# Reading a minibinder's interface with a carrier domain-containing protein

The target, from an Actinomycetaceae carrier domain-containing protein: MGISIAEMLGYDLSDEQPEESSSESVSENSDADEVEAAVVSALLDESMVEAQDFRSDMSLVDDFDLDEIGLYAVIAAVEQDLKISLKDGDVAQLQTLEDLVALARETRS

The starting minibinder, 69 residues long: SERMERMRRQMFRVVRLLYSALRDFKQGRISRGELERRVREIYRLVRQFPPAQQRRLRQFIRRMVARYQ

Here is the predicted structure of the unmutated complex.
Amino acid sequence: MGISIAEMLGYDLSDEQPEESSSESVSENSDADEVEAAVVSALLDESMVEAQDFRSDMSLVDDFDLDEIGLYAVIAAVEQDLKISLKDGDVAQLQTLEDLVALARETRS
Amino acid sequence: SERMERMRRQMFRVVRLLYSALRDFKQGRISRGELERRVREIYRLVRQFPPAQQRRLRQFIRRMVARYQ
């Protein structure tokens, strides 16, 4: 029930519809794209899950098959990419991809 | 337990120290010699963990260093 990686990043993987998807030159998702891109990039680096299979509600531990070191690697990569620091208590509460995106967004703002 | 939570925090610190050193190296903020010194210090911290965690952390460190060359 989550959304695909293409929807999360705002990419249209099909080039056949550029005119309709580019109806406005609005950068409403520029900051959100950067956060989601950092999270997705870190998960691609640390898991076996392919980009087309990503969904926002996927569990970091169960669906991405991350152990503790893998999870910490994802978080550290996101921290470095976005130049933020996530609190250890907040990290302990993370369960899903969207949880990490939301936490990173909140920490940046 | 408190012991398990403390060990998790220490493992996280090791991972964060590695990412920081690799980032600093890639950005040209530290030399290769300084990166090597920081990685040696990280390996020294790893020795304080139980053997299973040491093996996992050493494998992780080798993969990360190889990724950054």
């Amino acid at each position: 029930m989550g959304i695909s990686i293409a929807e999360m990043l705002g990419y249209d993987l099909s080039d056949e519809q550029p005119e309709e998807s580019s109806s406005e030159s609005v950068s409403e998702n520029s900051d959100a794209d950067e956060v989601e891109a950092a999270v997705v990039s870190a998960l691609l680096d640390e898991s076996m899950v392919e980009a087309q299979d990503f969904r926002s509600d996927m569990s970091l531990v169960d669906d991405f098959d991350l152990d503790e070191i893998g999870l910490y690697a994802v978080i550290a990569a996101v921290e470095q990419d976005l130049k933020i620091s996530l609190k250890d208590g907040d990290v302990a509460q993370l369960q899903t991809l969207e949880d990490l995106v939301a936490l990173a967004r909140e920490t940046r703002s | 337990s408190e012991r398990m939570e403390r060990m998790r925090r220490q493992m996280f610190r090791v991972v964060r120290l590695l990412y920081s050193a690799l980032r600093d190296f890639k950005q040209g903020r530290i030399s290769r010699g300084e990166l090597e010194r920081r990685v040696r210090e990280i390996y020294r911290l790893v020795r304080q963990f139980p053997p299973a965690q040491q093996r996992r952390l050493r494998q992780f460190i080798r993969r990360m260093v190889a990724r950054y060359q």

The site is mostly helical, with the target's I69, Y72, A73, I75 and V91 forming a largely hydrophobic surface bordered by acidic residues such as E46, D67, E68, E79 and D88. The binder meets it with helices 1 and 3. All structures here, and all verdicts on binding, come from computation rather than measurement. Each step is made on the best design so far and compared with it.

## Helices 1 and 3 along the acidic border

What does R8V, in the binder's helix 1, do? It causes a large predicted loss. R8 lies against the target's E68 and forms a salt bridge with it, whereas the valine variant cannot be placed reliably. Valine is short, nonpolar and a poor helix former, any of which might matter here.

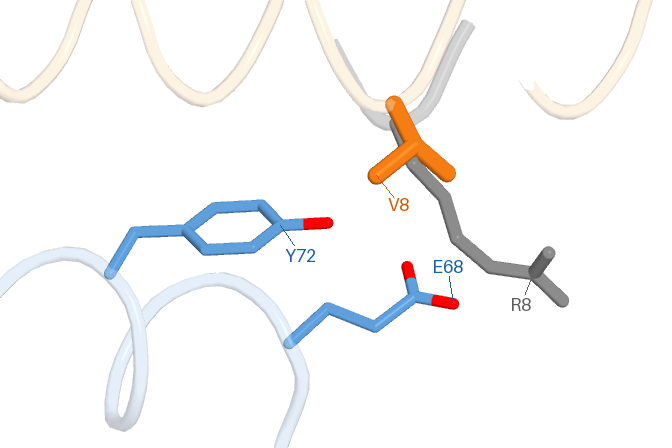
R8V beside target E68 and Y72, with the old side chain gray, the new one orange and target residues blue. Each close-up shows one of several predicted models, with close polar atoms joined by dashes; the discussion ignores those that don't recur across predictions.

How do M11W and R23K fare together in helix 1? The pair comes out far behind in the prediction. Binder M11 rested on target I69, and R23 on target Q80; now no dependable complex emerges. Tryptophan may be too bulky, but its effect cannot be separated from the lysine's.

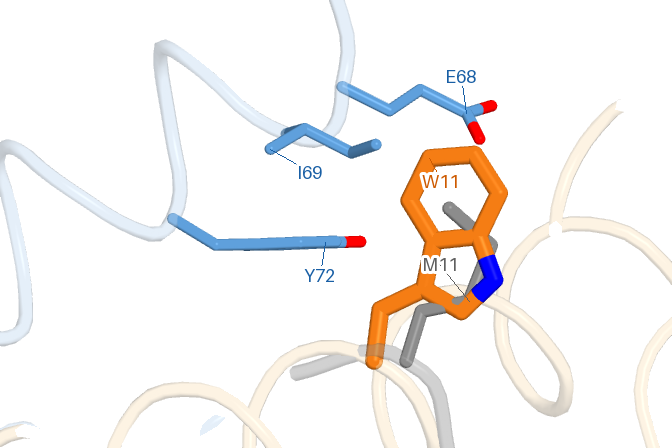
M11W with target E68, I69 and Y72.

What follows from R67Y, in helix 3? Predicted affinity falls. The arginine formed a salt bridge with target E46, while tyrosine only grazes target D45. In this design, leaving E46 without that charged partner may be costly, or the ring may suit the acidic patch poorly.

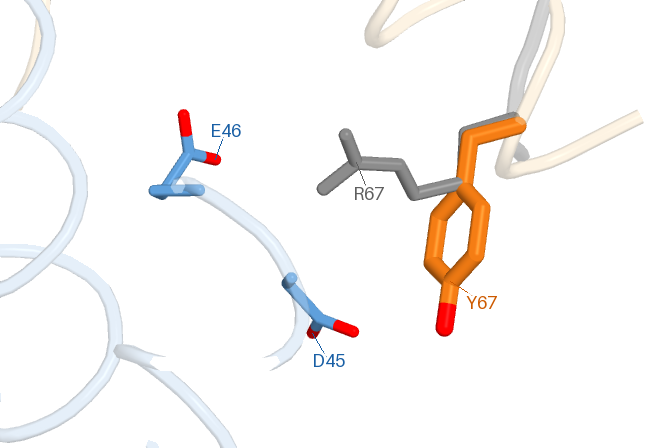
R67Y near target D45 and E46.

What if S20A in helix 1 is combined with M64Q in helix 3? The result is a large predicted gain, and both substitutions are carried forward. Before and after, binder position 20 just brushes target Q80 and position 64 target E46, so the contacts do not explain it. Alanine's preference for helices might help, though neither substitution can be credited alone.

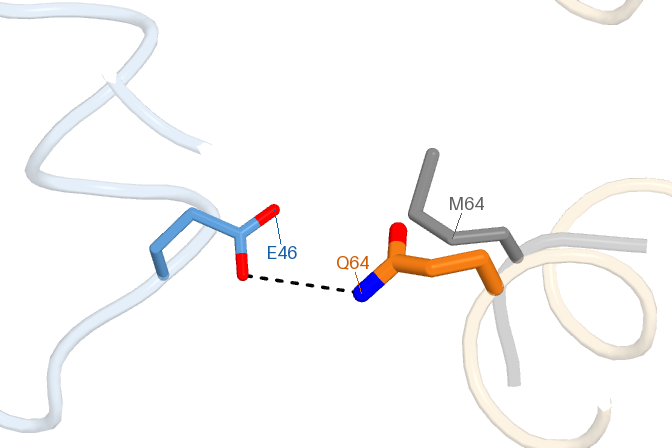
M64Q beside target E46.

How does helix 1 respond to R9Y? The variant is a far poorer predicted binder. R9 hardly reached target D88, and tyrosine settles against it. Trading a positive charge for a ring beside a carboxylate may be unfavorable even when the contact is closer.

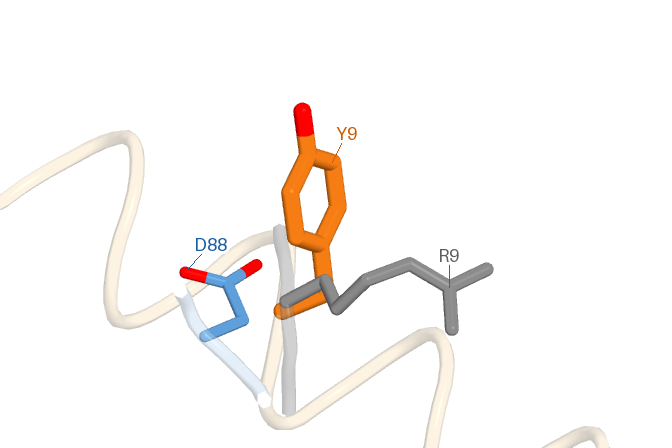
R9Y next to target D88.

And R23A, farther along the same helix? Predicted affinity rises, and the alanine is kept. Going into this step, R23 lay against target Q80 and D81, with a salt bridge to D81; A23 retains only the Q80 contact. An exposed salt bridge often earns little once water is displaced and a flexible side chain is immobilized, which may be why alanine does better.

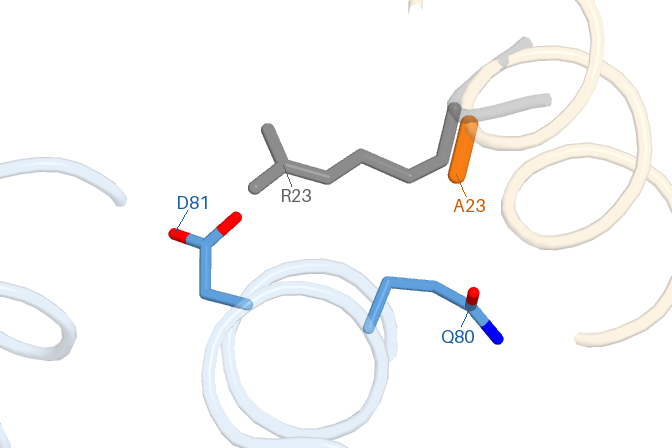
R23A with target Q80 and D81.

## Around the target's I69 and A73

What comes of F60L, in helix 3? It is superior by the score and joins the best design so far. Phenylalanine touched target I69 and A73, while leucine touches only A73. Nearby, binder R63 gains a salt bridge to target E46 and a hydrogen bond to the backbone of target D45. Binder R67 gives up those same interactions for a salt bridge to D45. The smaller side chain may let the helix sit more comfortably against these acids.

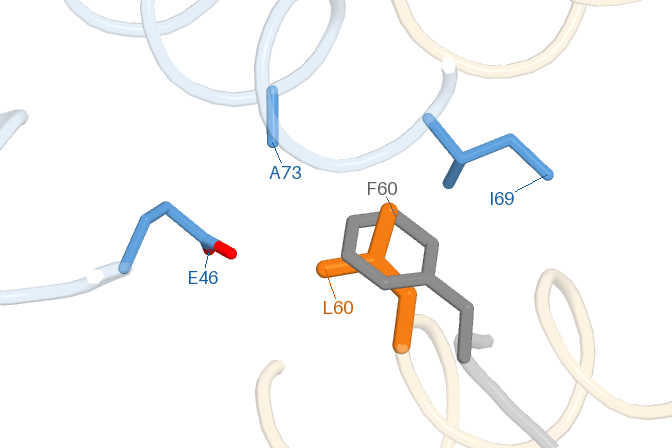
F60L among target E46, I69 and A73.

Where does L60W leave the design? It comes out behind in the prediction, so leucine stays. Tryptophan reaches target I69 as well as A73, and both it and binder Q64 form hydrogen bonds to target E46. The added contacts do not account for the result, but the phenylalanine comparison suggests that an aromatic ring fits awkwardly here.

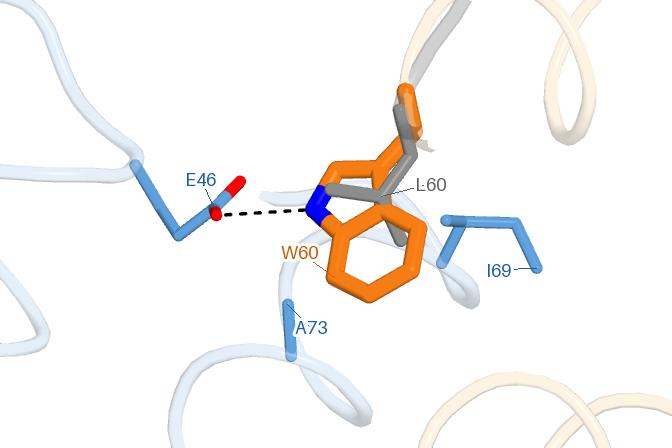
L60W with target E46, I69 and A73, the old binder superimposed on the new pose.

What happens when R8M in helix 1 accompanies R56I in helix 3? Predicted affinity falls steeply. R8 had paired with target E68, and R56 with target D67 while also leaning on I69; the variant has no trustworthy bound arrangement. Removing positive charge opposite an acidic surface is a plausible cause, though each substitution's share is unknown.

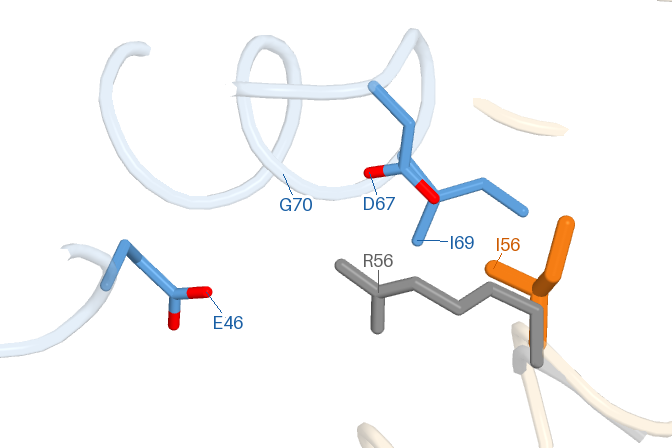
R56I overlaid on the earlier pose, with target E46, D67, I69 and G70.

## The end of helix 3

How does R67L compare? The prediction is essentially unchanged, and the substitution is not adopted. The salt bridge to target D45 disappears, and leucine makes no lasting contact in its place, which suggests that this pairing contributes little.

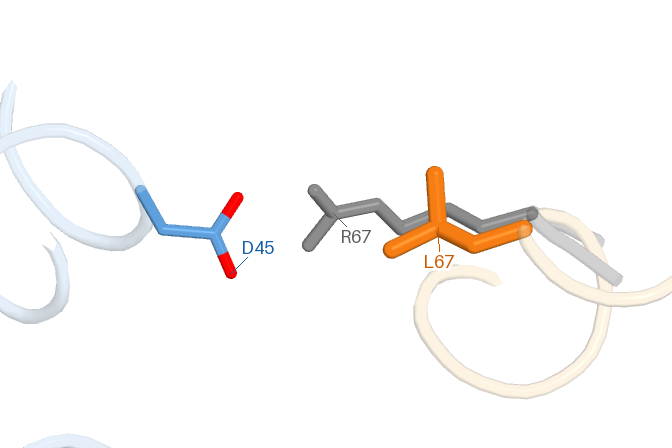
R67L near target D45.

What about the smaller residue in R67A? It too is level by the score, and R67 remains. Alanine likewise gives up target D45 without finding another partner. The earlier tyrosine was tested when R67 paired with target E46; now that binder R63 does so, position 67 may be freer to vary.

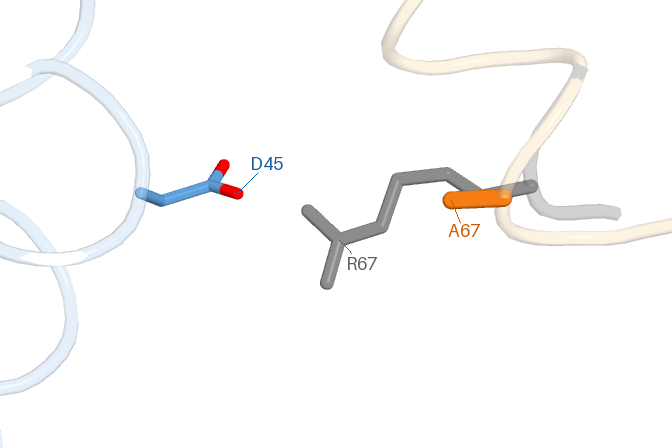
R67A near target D45.

## Helix 3 opposite the target's D67 to A73

What does Q53M bring? Predicted affinity holds about steady, so glutamine stays. Either side chain only skims target I69. Binder M11 picks up a contact with target Y72, without evident benefit.

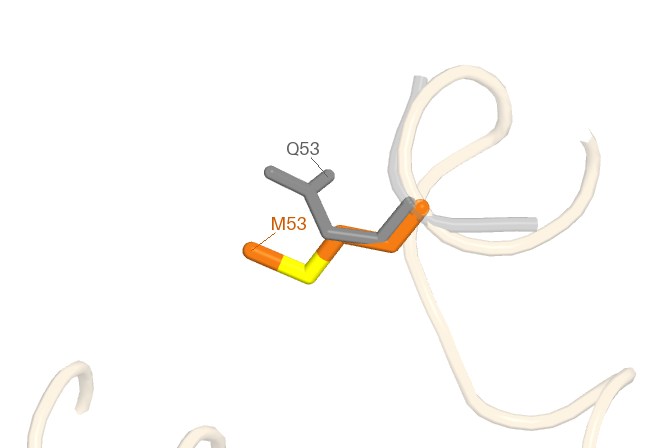
Q53M, with no target residue near enough to be drawn.

How does the design take a positive charge from Q53K? It ties in the prediction, and the lysine is not retained. Where glutamine brushed target I69, lysine forms a salt bridge with target E68. That acid already pairs with binder R8, so another partner may add little.

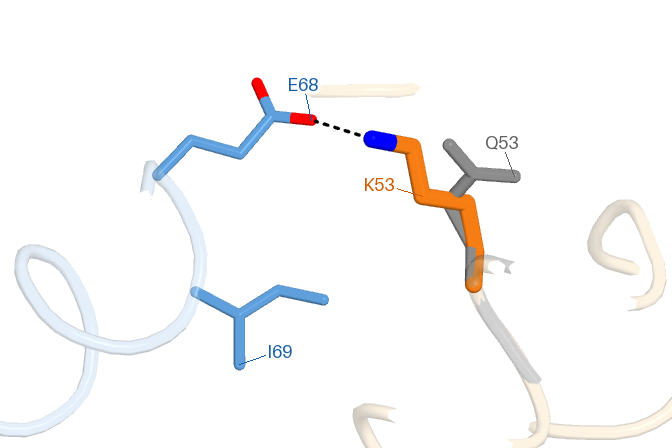
Q53K with target E68 and I69.

And L57K, one turn along the helix? This variant is far inferior by the score. Leucine sat against target I69, and with lysine the binder finds no well-defined position. The likely difficulty is a charge placed in a hydrophobic contact, which can be expensive even on an acidic target.

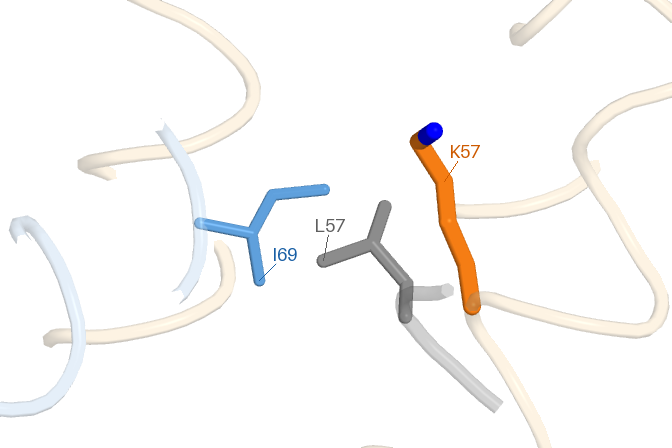
L57K overlaid on the earlier pose, beside target I69.

What is the effect of reversing a charge with R56E? It makes a poorer predicted binder. Arginine lay against target D67 and I69 and formed a salt bridge with D67; glutamate instead brings a negative charge close to that acid, probably causing repulsion. Elsewhere, binder R63 loses its hydrogen bond to the target's D45 backbone. New contacts from binder L60 to target I69 and from binder Q64 to target E46 apparently do not compensate.

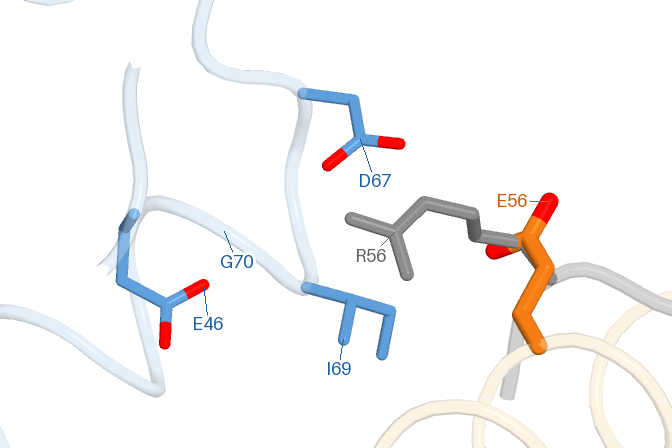
R56E among target E46, D67, I69 and G70.

Where does L60V rank? It shows neither a predicted gain nor a loss, and leucine is kept. Leucine rested on target A73, while valine makes only glancing contact with I69 and A73. Taken together, the variants at binder position 60 suggest that avoiding aromatic bulk matters more than packing tightly.

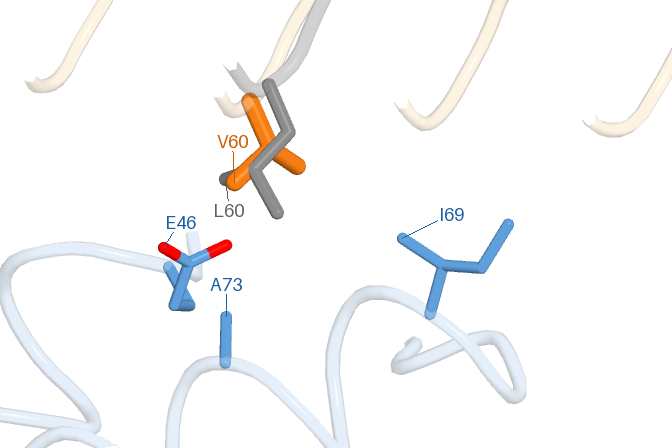
L60V with target E46, I69 and A73.

## The arginines of helix 1

What do R8K and R16F do together? They produce a large predicted loss. R8 paired with target E68, while R16 formed salt bridges with target E79 and D88 and a hydrogen bond to the backbone of target L86. The variant cannot be positioned with any certainty. Lysine preserves a charge and phenylalanine does not, so R16F is the likelier cause, but this step does not isolate it.

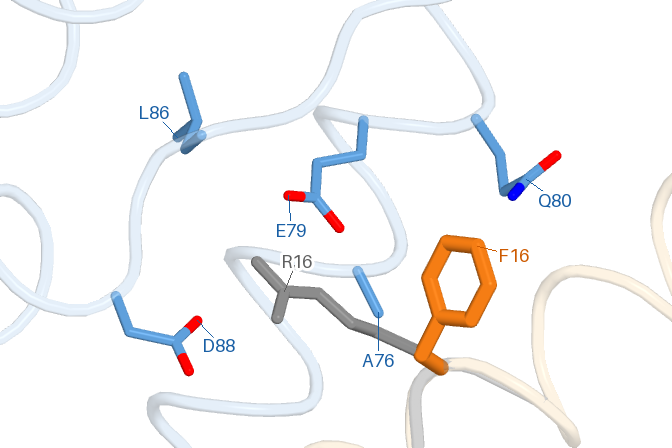
R16F overlaid on the earlier pose, with target A76, E79, Q80, L86 and D88.

What if R16M is paired with R67L in helix 3? Predicted affinity drops sharply. The arginines that engaged target E79, D88, L86 and D45 are gone, and no reliable complex is modelled. Because R67L alone was neutral in this same design, the evidence points to R16M. Methionine has length, but lacks arginine's charge and hydrogen bond donors.

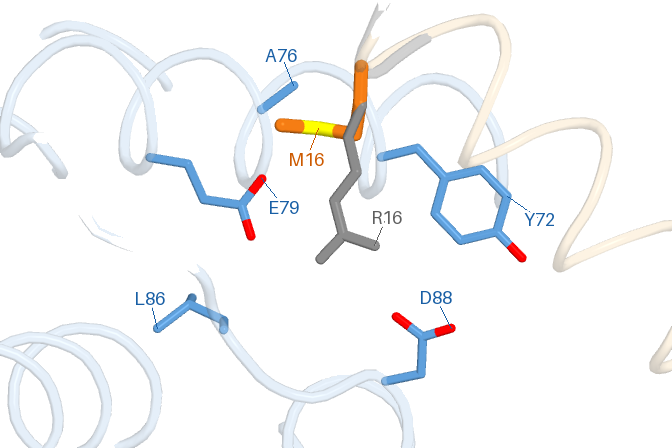
R16M overlaid on the earlier pose, with target Y72, A76, E79, L86 and D88.

How does R8H fare? It comes out about even in the prediction, and arginine stays. Histidine only lightly touches target E68 and Y72, and the salt bridge to E68 is lost. That bridge therefore seems dispensable, and valine's earlier result may owe more to its branched shape or lack of polarity.

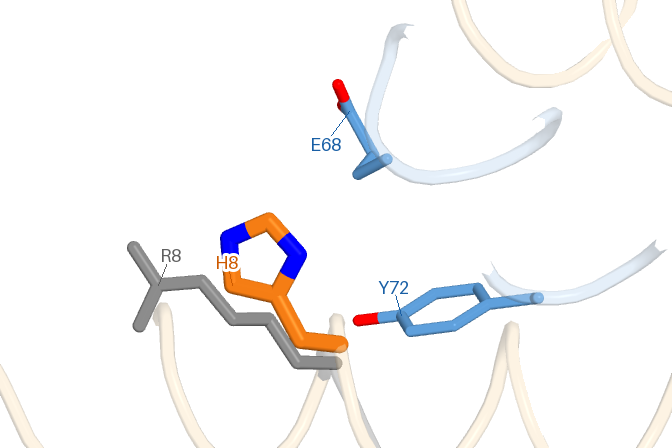
R8H beside target E68 and Y72.

## The interface as a whole

The best design of the series carries S20A, R23A, F60L and M64Q, and is a far better predicted binder than the start.

Its sequence: SERMERMRRQMFRVVRLLYAALADFKQGRISRGELERRVREIYRLVRQFPPAQQRRLRQLIRRQVARYQ

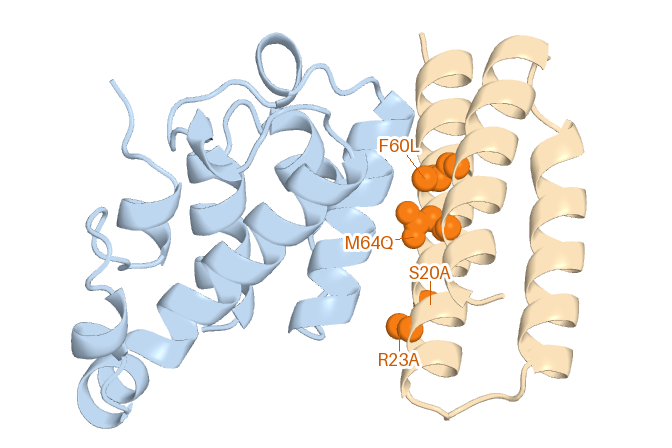
The whole final complex, with the target pale blue, the binder pale orange and side chains that differ from the start as orange spheres.

The predictions favor a hydrophobic center flanked by well-placed positive charges. On helix 1, binder M11, F12, V15 and Y19 cover the target surface around I69, Y72 and A73, with Y19 also hydrogen bonding to target E46, although none was varied alone. On helix 3, they favor leucine at 57 against target I69 and a modest aliphatic residue, leucine or valine, at 60.

Around that center, the predictions favor arginine at binder position 16 for target E79 and D88, and at 56 for target D67. In the final model, binder R63 engages target D45 and E46, and Q64 hydrogen bonds to D45. Binder position 8 accepts arginine or histidine, alanine is preferred to arginine at 23, and A20 and Q64 are supported only as a pair. Position 53 tolerates methionine or lysine, and 67 tolerates leucine or alanine in the final design.

The binder substitutions to avoid, by these predictions, are valine at 8, tyrosine at 9 or 67, a nonpolar residue at 16, an acid at 56, lysine at 57 and an aromatic ring at 60.